Student: The target is transcription antitermination protein NusB, from Actinomycetes, and the binder is an 85-residue minibinder.
Target sequence: MGARSKARKKAMDLLYEAEQKNIDFGEMLDISNRRDATKVQKLSENDYANAIVAGVHENYYRIQDVLDANLRGWTSDRLFPVDRAILRIALWELLYTDTKPEVVRSEALSLAGEYGSDDAVSFIGGIIGSVVRDAPESE
Starting binder sequence: DDDDSASDARFRREFYRLMNEFYREARKVERQGGAGADPADIEELRRLAYEIAELLSSGPSESDSFRKAQRAFRRALRYLRSLLQ

The two are predicted to dock like this:
């Protein structure tokens, strides 16, 4: 498993933890940085995982607006929390990085299949597909 | 990297599987009016979820503590399901 795939898993865990503890993602980033500083060995996935959390935090409202626009009759507060975490990562990568959309989709569906709710693969795949088709830069 | 071991993957899968079960059952109780669920049991499940989420983010450091939390979580989940009868 590559370093970025491990980073996405860690970011999923951090975003999930923040929501369960009702703390904002900026506070979670501070906690994550402190946890990383206590480790004997620096892991390359820690840097990208923290970049994801920082990016999701800094772009919270834009990412939320895109998610809400593509829920197709669902509200974000009715999402399973792990599915929401996966979607926040995927949307940040689609909107704010040069990661190819097919890689974003493949990585998100891998997380959804392994850790998501029963319908997560179909649900998350549909949302990512909708966002890619309606990409603001091309419209 | 081999440090994302089979043990870590199994721990992460079990944690999210249990949490997904919790949310599925909690939504069923909510739809049925929620009258049977003891607020103390719901709060204890939230507390256990916080504890397990912290362990997941920090890596598996205390397997006995995790196993105790899993057992308590499963007991509370069985109780929540019994209220749906």
């Amino acid at each position: 498993m590559g370093a970025r795939s491990k980073a996405r898993k860690k970011a999923m865990d951090l975003l999930y933890e923040a929501e369960q503890k009702n703390i904002d993602f900026g506070e979670m980033l501070d906690i994550s940085n402190r946890r990383d500083a206590t480790k004997v060995q620096k892991l390359s996935e820690n840097d990208y995982a923290n970049a994801i959390v920082a990016g999701v935090h800094e772009n919270y409202y834009r990412i939320q607006d895109v998610l809400d626009a593509n829920l197709r009759g669902w509200t974000s507060d009715r999402l399973f929390p792990v599915d929401r975490a996966i979607l926040r990562i995927a949307l940040w990568e689609l909107l704010y990085t040069d990661t190819k959309p097919e890689v974003v989709r493949s990585e998100a569906l891998s997380l959804a299949g392994e850790y998501g709710s029963d319908d997560a693969v179909s649900f998350i795949g549909g949302i990512i597909g909708s966002v890619v088709r309606d990409a603001p830069e091309s419209e | 990297d081999d440090d994302d071991s089979a043990s870590d993957a199994r721990f992460r899968r079990e944690f999210y599987r249990l949490m997904n079960e919790f949310y599925r059952e909690a939504r069923k109780v909510e739809r049925q009016g929620g009258a049977g669920a003891d607020p103390a049991d719901i709060e204890e499940l939230r507390r256990l979820a916080y504890e397990i989420a912290e362990l997941l983010s920090s890596g598996p450091s205390e397997s006995d503590s995790f196993r105790k939390a899993q057992r308590a979580f499963r007991r509370a989940l069985r109780y929540l399901r019994s209220l749906l009868q």
All structures and binding changes discussed here are a computer model's predictions; none has been measured.

Student: The first variant carries three replacements in the binder: F15M on helix 1, and E54H and L56R on helix 2. How does it fare?

Tutor: It is strongly disfavored by the calculation, so the starting design stays the best design so far. There, F15 packs against the target's Y16, E54 forms a salt bridge with the target's K21, and L56 rests on the target's D13. With the replacements, the model can't settle on how the binder docks, so no new contacts can be read. Losing the negative charge opposite K21 may contribute, but the three changes can't be separated.

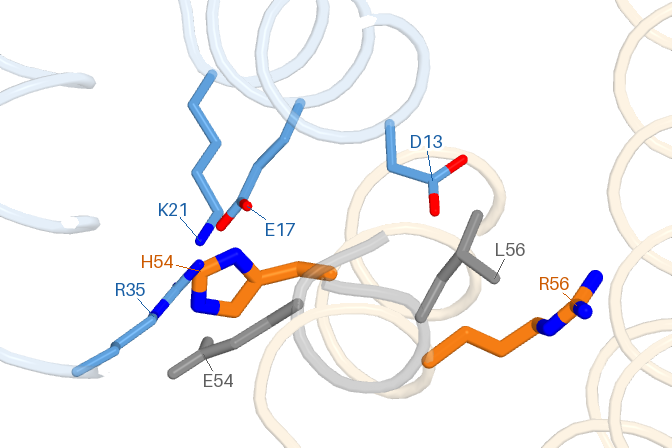
Close-up of E54H and L56R, laid onto the earlier design's pose, with old side chains gray, new ones orange and target residues D13, E17, K21 and R35 blue. Dashes in these pictures mark polar contacts in a single prediction; the discussion ignores those that don't recur across predictions.

Student: Next, G36N in the binder's loop together with E54D on helix 2. What happens?

Tutor: This variant is predicted to boost binding, and both replacements are kept. D54 holds the salt bridge with the target's K21, though it also sits near the like-charged E17. Position 36 has no steady contact before or after. Elsewhere, the binder's R12 moves out of reach of the target's K9, another positive residue. Relief from that repulsion may help, but the contacts don't show which replacement matters.

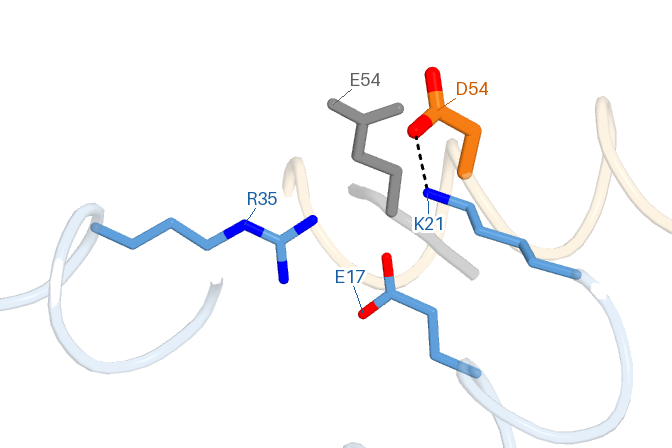
Close-up of E54D with target residues E17, K21 and R35.

Student: Now R12E on helix 1 with A49L on helix 2. Does reversing a charge matter here?

Tutor: It is expected to reduce affinity severely, and the best design so far is unchanged. Its R12 makes a salt bridge with the target's D13 and packs on Y115, while A49 only grazes Q20. The variant has no docking the model trusts. A glutamate facing D13 would probably be repelled, though A49L could also share the blame.

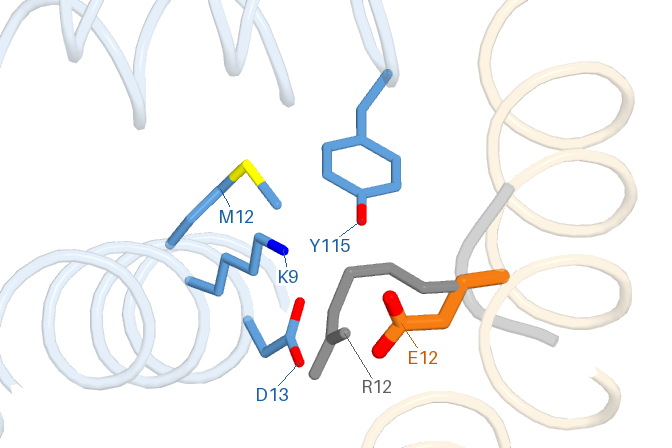
Close-up of R12E, laid onto the earlier design's pose, with target residues K9, M12, D13 and Y115.

Student: What about R12Y on helix 1, with Y50Q and L56R on helix 2?

Tutor: The calculation disfavors this one heavily, and nothing is carried forward. Before the change, R12 pairs with the target's D13, Y50 packs on K21, and L56 packs on D13. Afterward, no reliable placement emerges. Tyrosine brings an aromatic ring but no positive charge for D13, a likely weakness, although three replacements are mixed together.

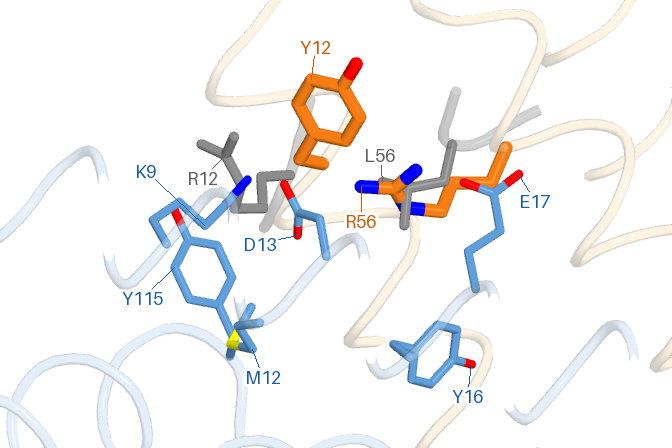
Close-up of R12Y and L56R with target residues K9, M12, D13, Y16, E17 and Y115.

Student: Then two neighbors on helix 1 change at once: R12A and R13Y.

Tutor: Predicted binding drops sharply, so both arginines remain. R12 bridges to the target's D13, and R13 bridges to its E114; both also pack on Y115. The variant's pose can't be trusted, so its own contacts are unknown. Removing two positive charges that face acidic residues is a plausible cause.

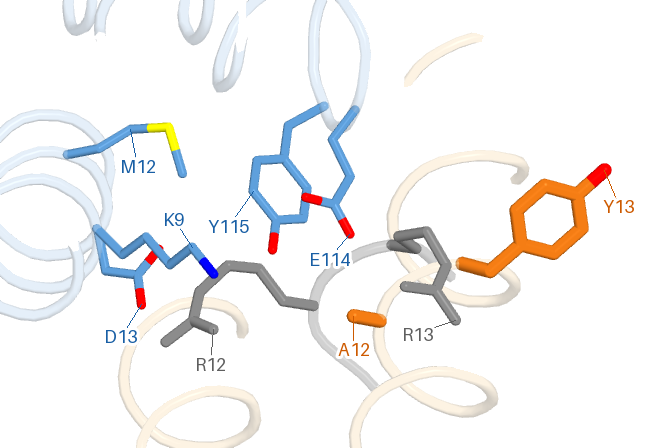
Close-up of R12A and R13Y, laid onto the earlier design's pose, with target residues K9, M12, D13, E114 and Y115.

Student: Suppose F15 on helix 1 becomes glutamate, F15E, and Y50 on helix 2 becomes serine, Y50S.

Tutor: That is expected to weaken affinity by a wide margin, and it is not adopted. F15 packs on the target's Y16, and Y50 lies against K21. The new residues are smaller or charged, and neither is aromatic, so those packing contacts are probably poorly replaced. The model offers no dependable docking to check this against.

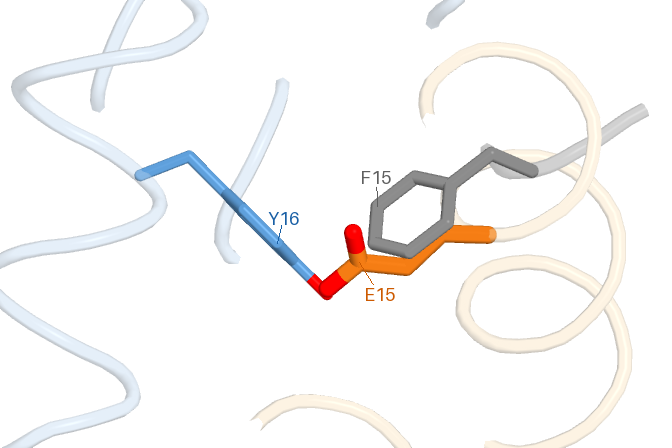
Close-up of F15E with target residue Y16.

Student: Here R13Y returns, now paired with Y16I, also on helix 1.

Tutor: The pair is strongly disfavored by the calculation, and the best design so far stands. The binder's Y16 packs among the target's M12, Y16, V82 and Y115 and hydrogen-bonds to D13; R13 makes its salt bridge with E114. Isoleucine is greasy but can't make a side-chain hydrogen bond, which may be costly here. Again the docking is uncertain, and the two effects are not isolated.

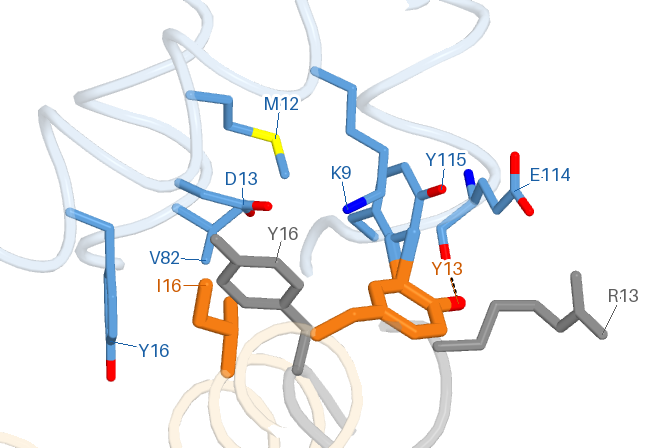
Close-up of Y16I and R13Y with target residues K9, M12, D13, Y16, V82, E114 and Y115.

Student: A gentler-looking pair on helix 1: R12K keeps the charge, and Y23F removes only a hydroxyl.

Tutor: Even so, binding is predicted to diminish greatly, and neither is kept. K12 retains the salt bridge with the target's D13 but loses the packing on Y115. Y23 had hydrogen bonds to the backbone of D77 and L79; F23 keeps only packing, on F80 and P81. The whole pose shifts, and F15 and L56 lose their contacts with Y16 and D13. Charge alone seems not to be enough at position 12.

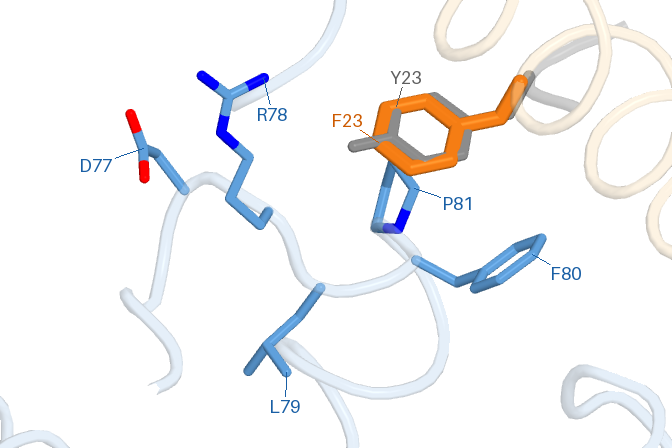
Close-up of Y23F with target residues D77, R78, L79, F80 and P81.

Student: Next come M19A and R27D, both on helix 1.

Tutor: The calculation favors this variant, and both replacements join the best design so far. M19 packed on the target's Y16, whereas A19 scarcely reaches it; L56 now packs there as well. R27 had only a faint contact with R78 and F80, while D27 forms a salt bridge with R78. Opposite charges meeting could explain the gain, but so could the smaller residue at 19.

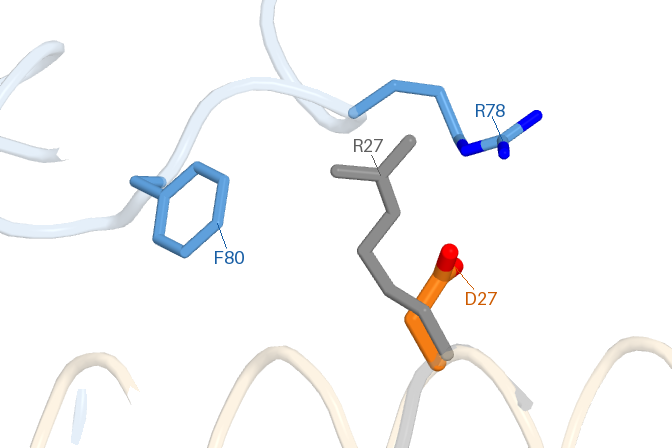
Close-up of R27D with target residues R78 and F80.

Student: How does the new best respond to R12N on helix 1 and Y50L on helix 2?

Tutor: Affinity is expected to fall steeply, so it is set aside. R12 packs on the target's M12, D13 and Y115 and bridges to D13. N12 hydrogen-bonds to K9 and still packs on Y115, but it has lost D13. L50 stays against K21, while A53 loses its packing on E17. An uncharged side chain can't replace the salt bridge, which is a reasonable suspect.

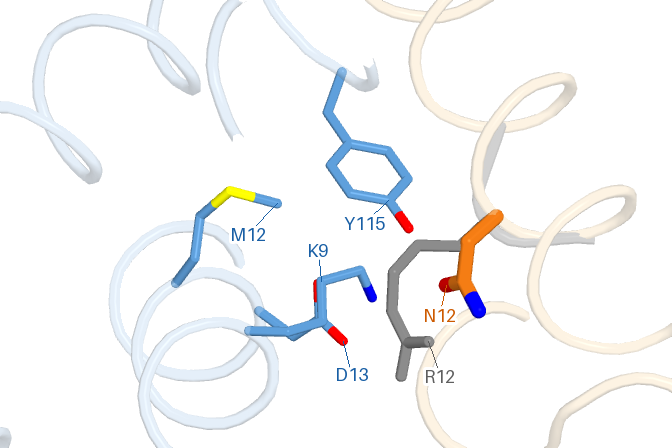
Close-up of R12N with target residues K9, M12, D13 and Y115.

Student: And R13Q combined with F15E, both on helix 1?

Tutor: A large loss is predicted, and the best design so far holds. Q13 still packs on the target's E114 and Y115 and hydrogen-bonds to the backbone of E114, but the salt bridge is gone. E15 has no steady contact, where F15 had packed on Y16. The pose moves, with R12 leaving Y115. Swapping an aromatic ring for a charge is probably a poor match for Y16.

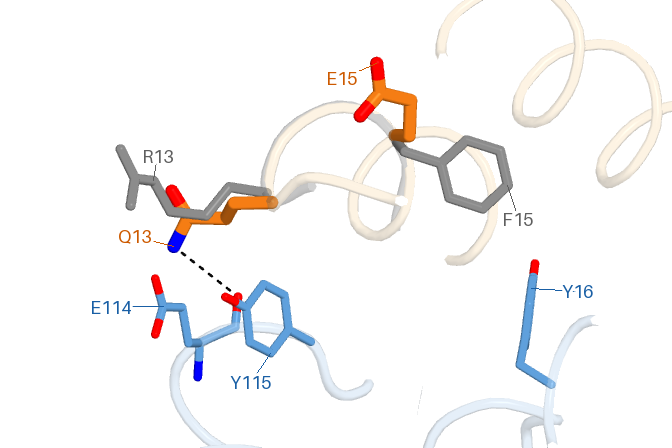
Close-up of R13Q and F15E with target residues Y16, E114 and Y115.

Student: Three replacements now: E25L and D27R on helix 1, plus L45I on helix 2.

Tutor: This variant is predicted to enhance binding, and all three are carried forward. The contacts don't explain why: R27 gives up the salt bridge with the target's R78 and only brushes it, while positions 25 and 45 touch nothing steadily before or after. The gain can't be assigned to any one of them.

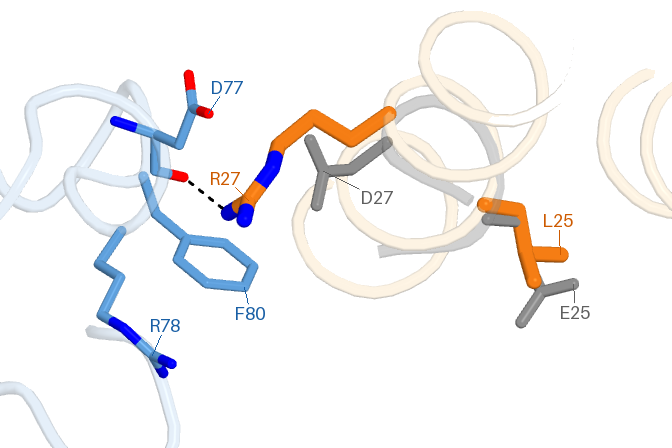
Close-up of D27R and E25L with target residues D77, R78 and F80.

Student: Try Y23F and R27D on helix 1, with G59S in a loop.

Tutor: The calculation sees essentially no difference, so the best design so far is retained. F23 packs on the target's R78, L79, F80 and P81; Y23 had packed on F80 and P81 without a hydrogen bond. D27 regains its salt bridge with R78, and S59, like G59, makes no steady contact. With no hydrogen bond to lose, phenylalanine may simply be tolerated at 23.

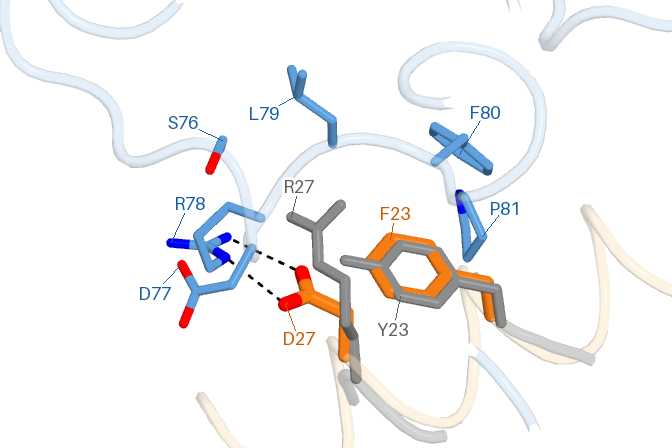
Close-up of Y23F and R27D with target residues S76, D77, R78, L79, F80 and P81.

Student: What if two helix 1 positions both become isoleucine, F15I and R27I?

Tutor: Predicted affinity goes down, plainly though not drastically, and neither is taken up. F15's packing on the target's Y16 disappears, and R27's light touch on R78 does too. Isoleucine is hydrophobic but lacks a ring, so it may be a weaker partner for an aromatic tyrosine.

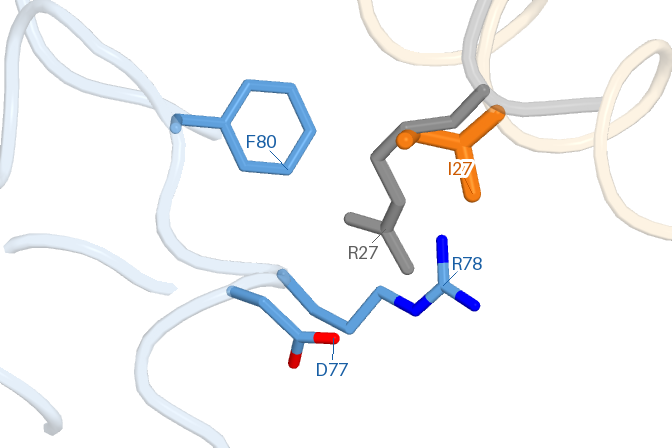
Close-up of R27I with target residues D77, R78 and F80.

Student: Now S5R and R12L, both on helix 1.

Tutor: The model disfavors the pair by a large margin, leaving the best design so far in place. R12 packs on the target's D13 and Y115 and bridges to D13, despite sitting near the like-charged K9. S5 has no steady contact. No trustworthy docking results, but leucine has no charge to offer D13, a likely handicap.

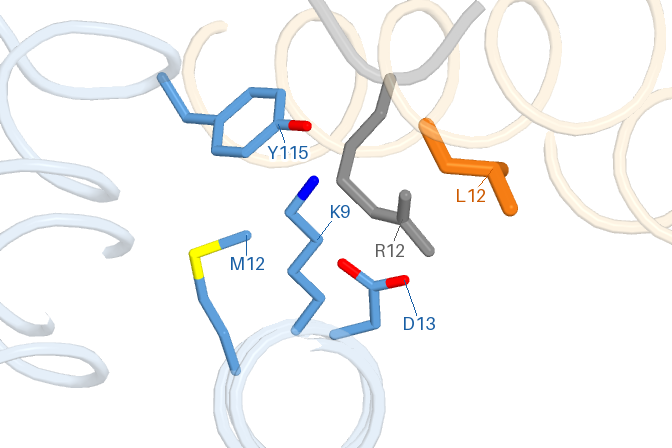
Close-up of R12L, laid onto the earlier design's pose, with target residues K9, M12, D13 and Y115.

Student: R27D comes back, this time with D38S in the loop.

Tutor: Binding is predicted to be about unchanged, so neither is adopted. D27 forms the salt bridge with the target's R78, and Y23 gains a hydrogen bond to R78's backbone; position 38 touches nothing steadily. Extra contacts bring no predicted gain here, perhaps because this charge pair contributes little overall.

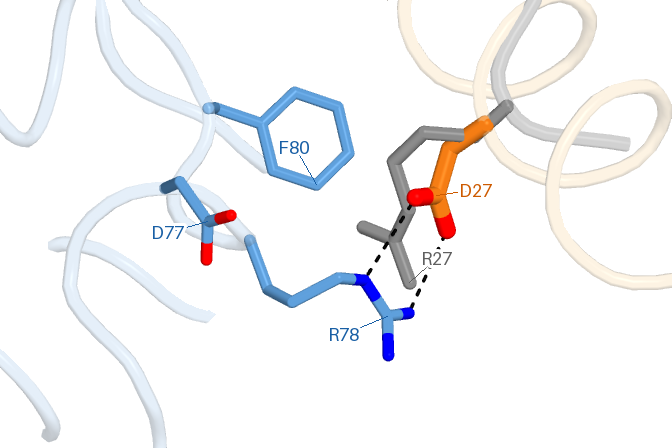
Close-up of R27D with target residues D77, R78 and F80.

Student: And R27Q on helix 1 with L56V on helix 2?

Tutor: Roughly level again, according to the calculation, and the best design so far keeps R27 and L56. Q27 loses the slight contact with the target's R78. V56 packs on D13 and E17, where L56 packed on D13 and Y16. Both are modest hydrophobic side chains, which may be why the exchange is tolerated.

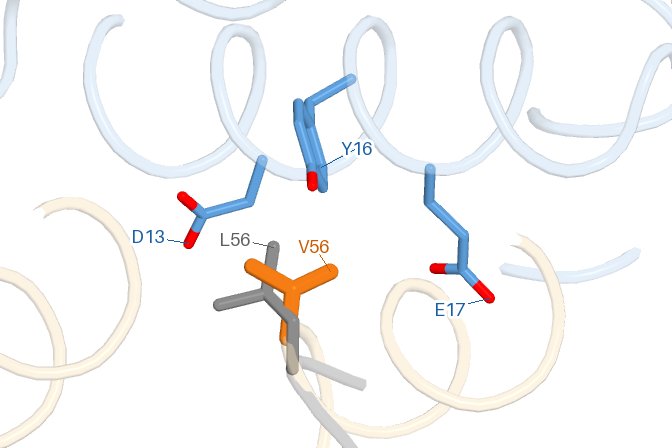
Close-up of L56V with target residues D13, Y16 and E17.

Student: Next, A19Q on helix 1 and S57L on helix 2.

Tutor: Affinity is expected to suffer badly, and both are left out. A19 barely meets the target's Y16, while S57 hydrogen-bonds to R35. Leucine can't make that side-chain hydrogen bond, and glutamine is bulkier than alanine; either might be responsible. The docking is too uncertain to tell.

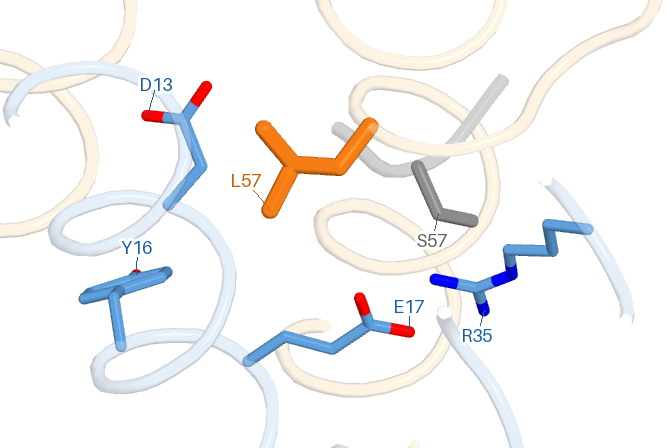
Close-up of S57L, laid onto the earlier design's pose, with target residues D13, Y16, E17 and R35.

Student: What about Y16L with Y23F, both on helix 1?

Tutor: A severe loss is predicted, and neither is accepted. Y16 packs on the target's M12, Y16, V82 and Y115 and hydrogen-bonds to D13; Y23 packs on F80 and P81. No firm pose remains. Since Y23F appeared earlier in a variant that broke even, Y16L is the stronger suspect: leucine lacks both the ring and the hydroxyl.

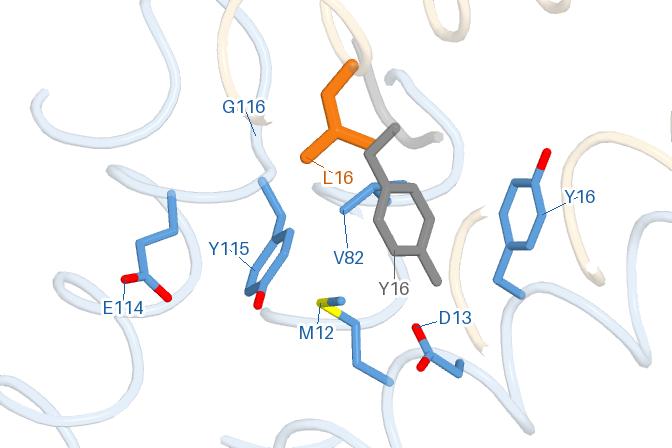
Close-up of Y16L with target residues M12, D13, Y16, V82, E114, Y115 and G116.

Student: Which design comes out on top overall?

Tutor: The one that gained L25, R27 and I45, on top of N36, D54 and A19 from before. Position 27 has returned to its original arginine, so five residues differ from the start. It is predicted to bind far better than the starting design.
Final binder sequence: DDDDSASDARFRREFYRLANEFYRLARKVERQGGANADPADIEEIRRLAYEIADLLSSGPSESDSFRKAQRAFRRALRYLRSLLQ

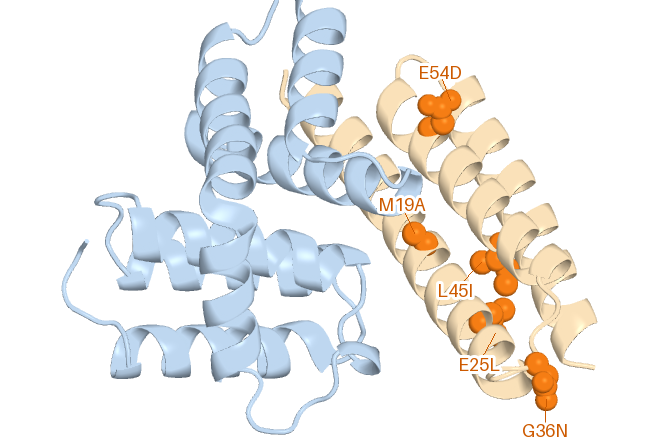
The whole final complex, with the target pale blue, the binder pale orange and the side chains that differ from the start as orange spheres.

Student: So what does this target want from a binder?

Tutor: The predictions favor a helix 1 that keeps R12, R13, F15 and Y16. Position 12 seems to need a positive charge for the target's D13 and enough reach to pack on Y115; glutamate, tyrosine, alanine, lysine, asparagine and leucine all appear in variants that lose heavily. Position 13 favors arginine facing E114, position 15 an aromatic ring against Y16, and position 16 a tyrosine that can both pack and hydrogen-bond to D13. Each was always changed in company, so these are strong hints, not isolated effects.

On helix 2, an acid at 54 suits K21, and aspartate appears in a favored variant. A modest hydrophobic residue suits 56, while arginine there appears only in heavy losses. Tyrosine at 50 and serine at 57 are best kept, with the same caution about mixed changes. Small alanine at 19 looks acceptable.

Position 27 is forgiving: arginine, aspartate and glutamine all appear in variants that hold level or improve. Position 23 tolerates phenylalanine in one setting, but not clearly in others. Above all, the predictions advise against removing the charges that face D13 and E114, or the rings packed around Y16 and Y115. They also warn that an added contact doesn't guarantee a predicted gain, and that some gains come from positions that never touch the target.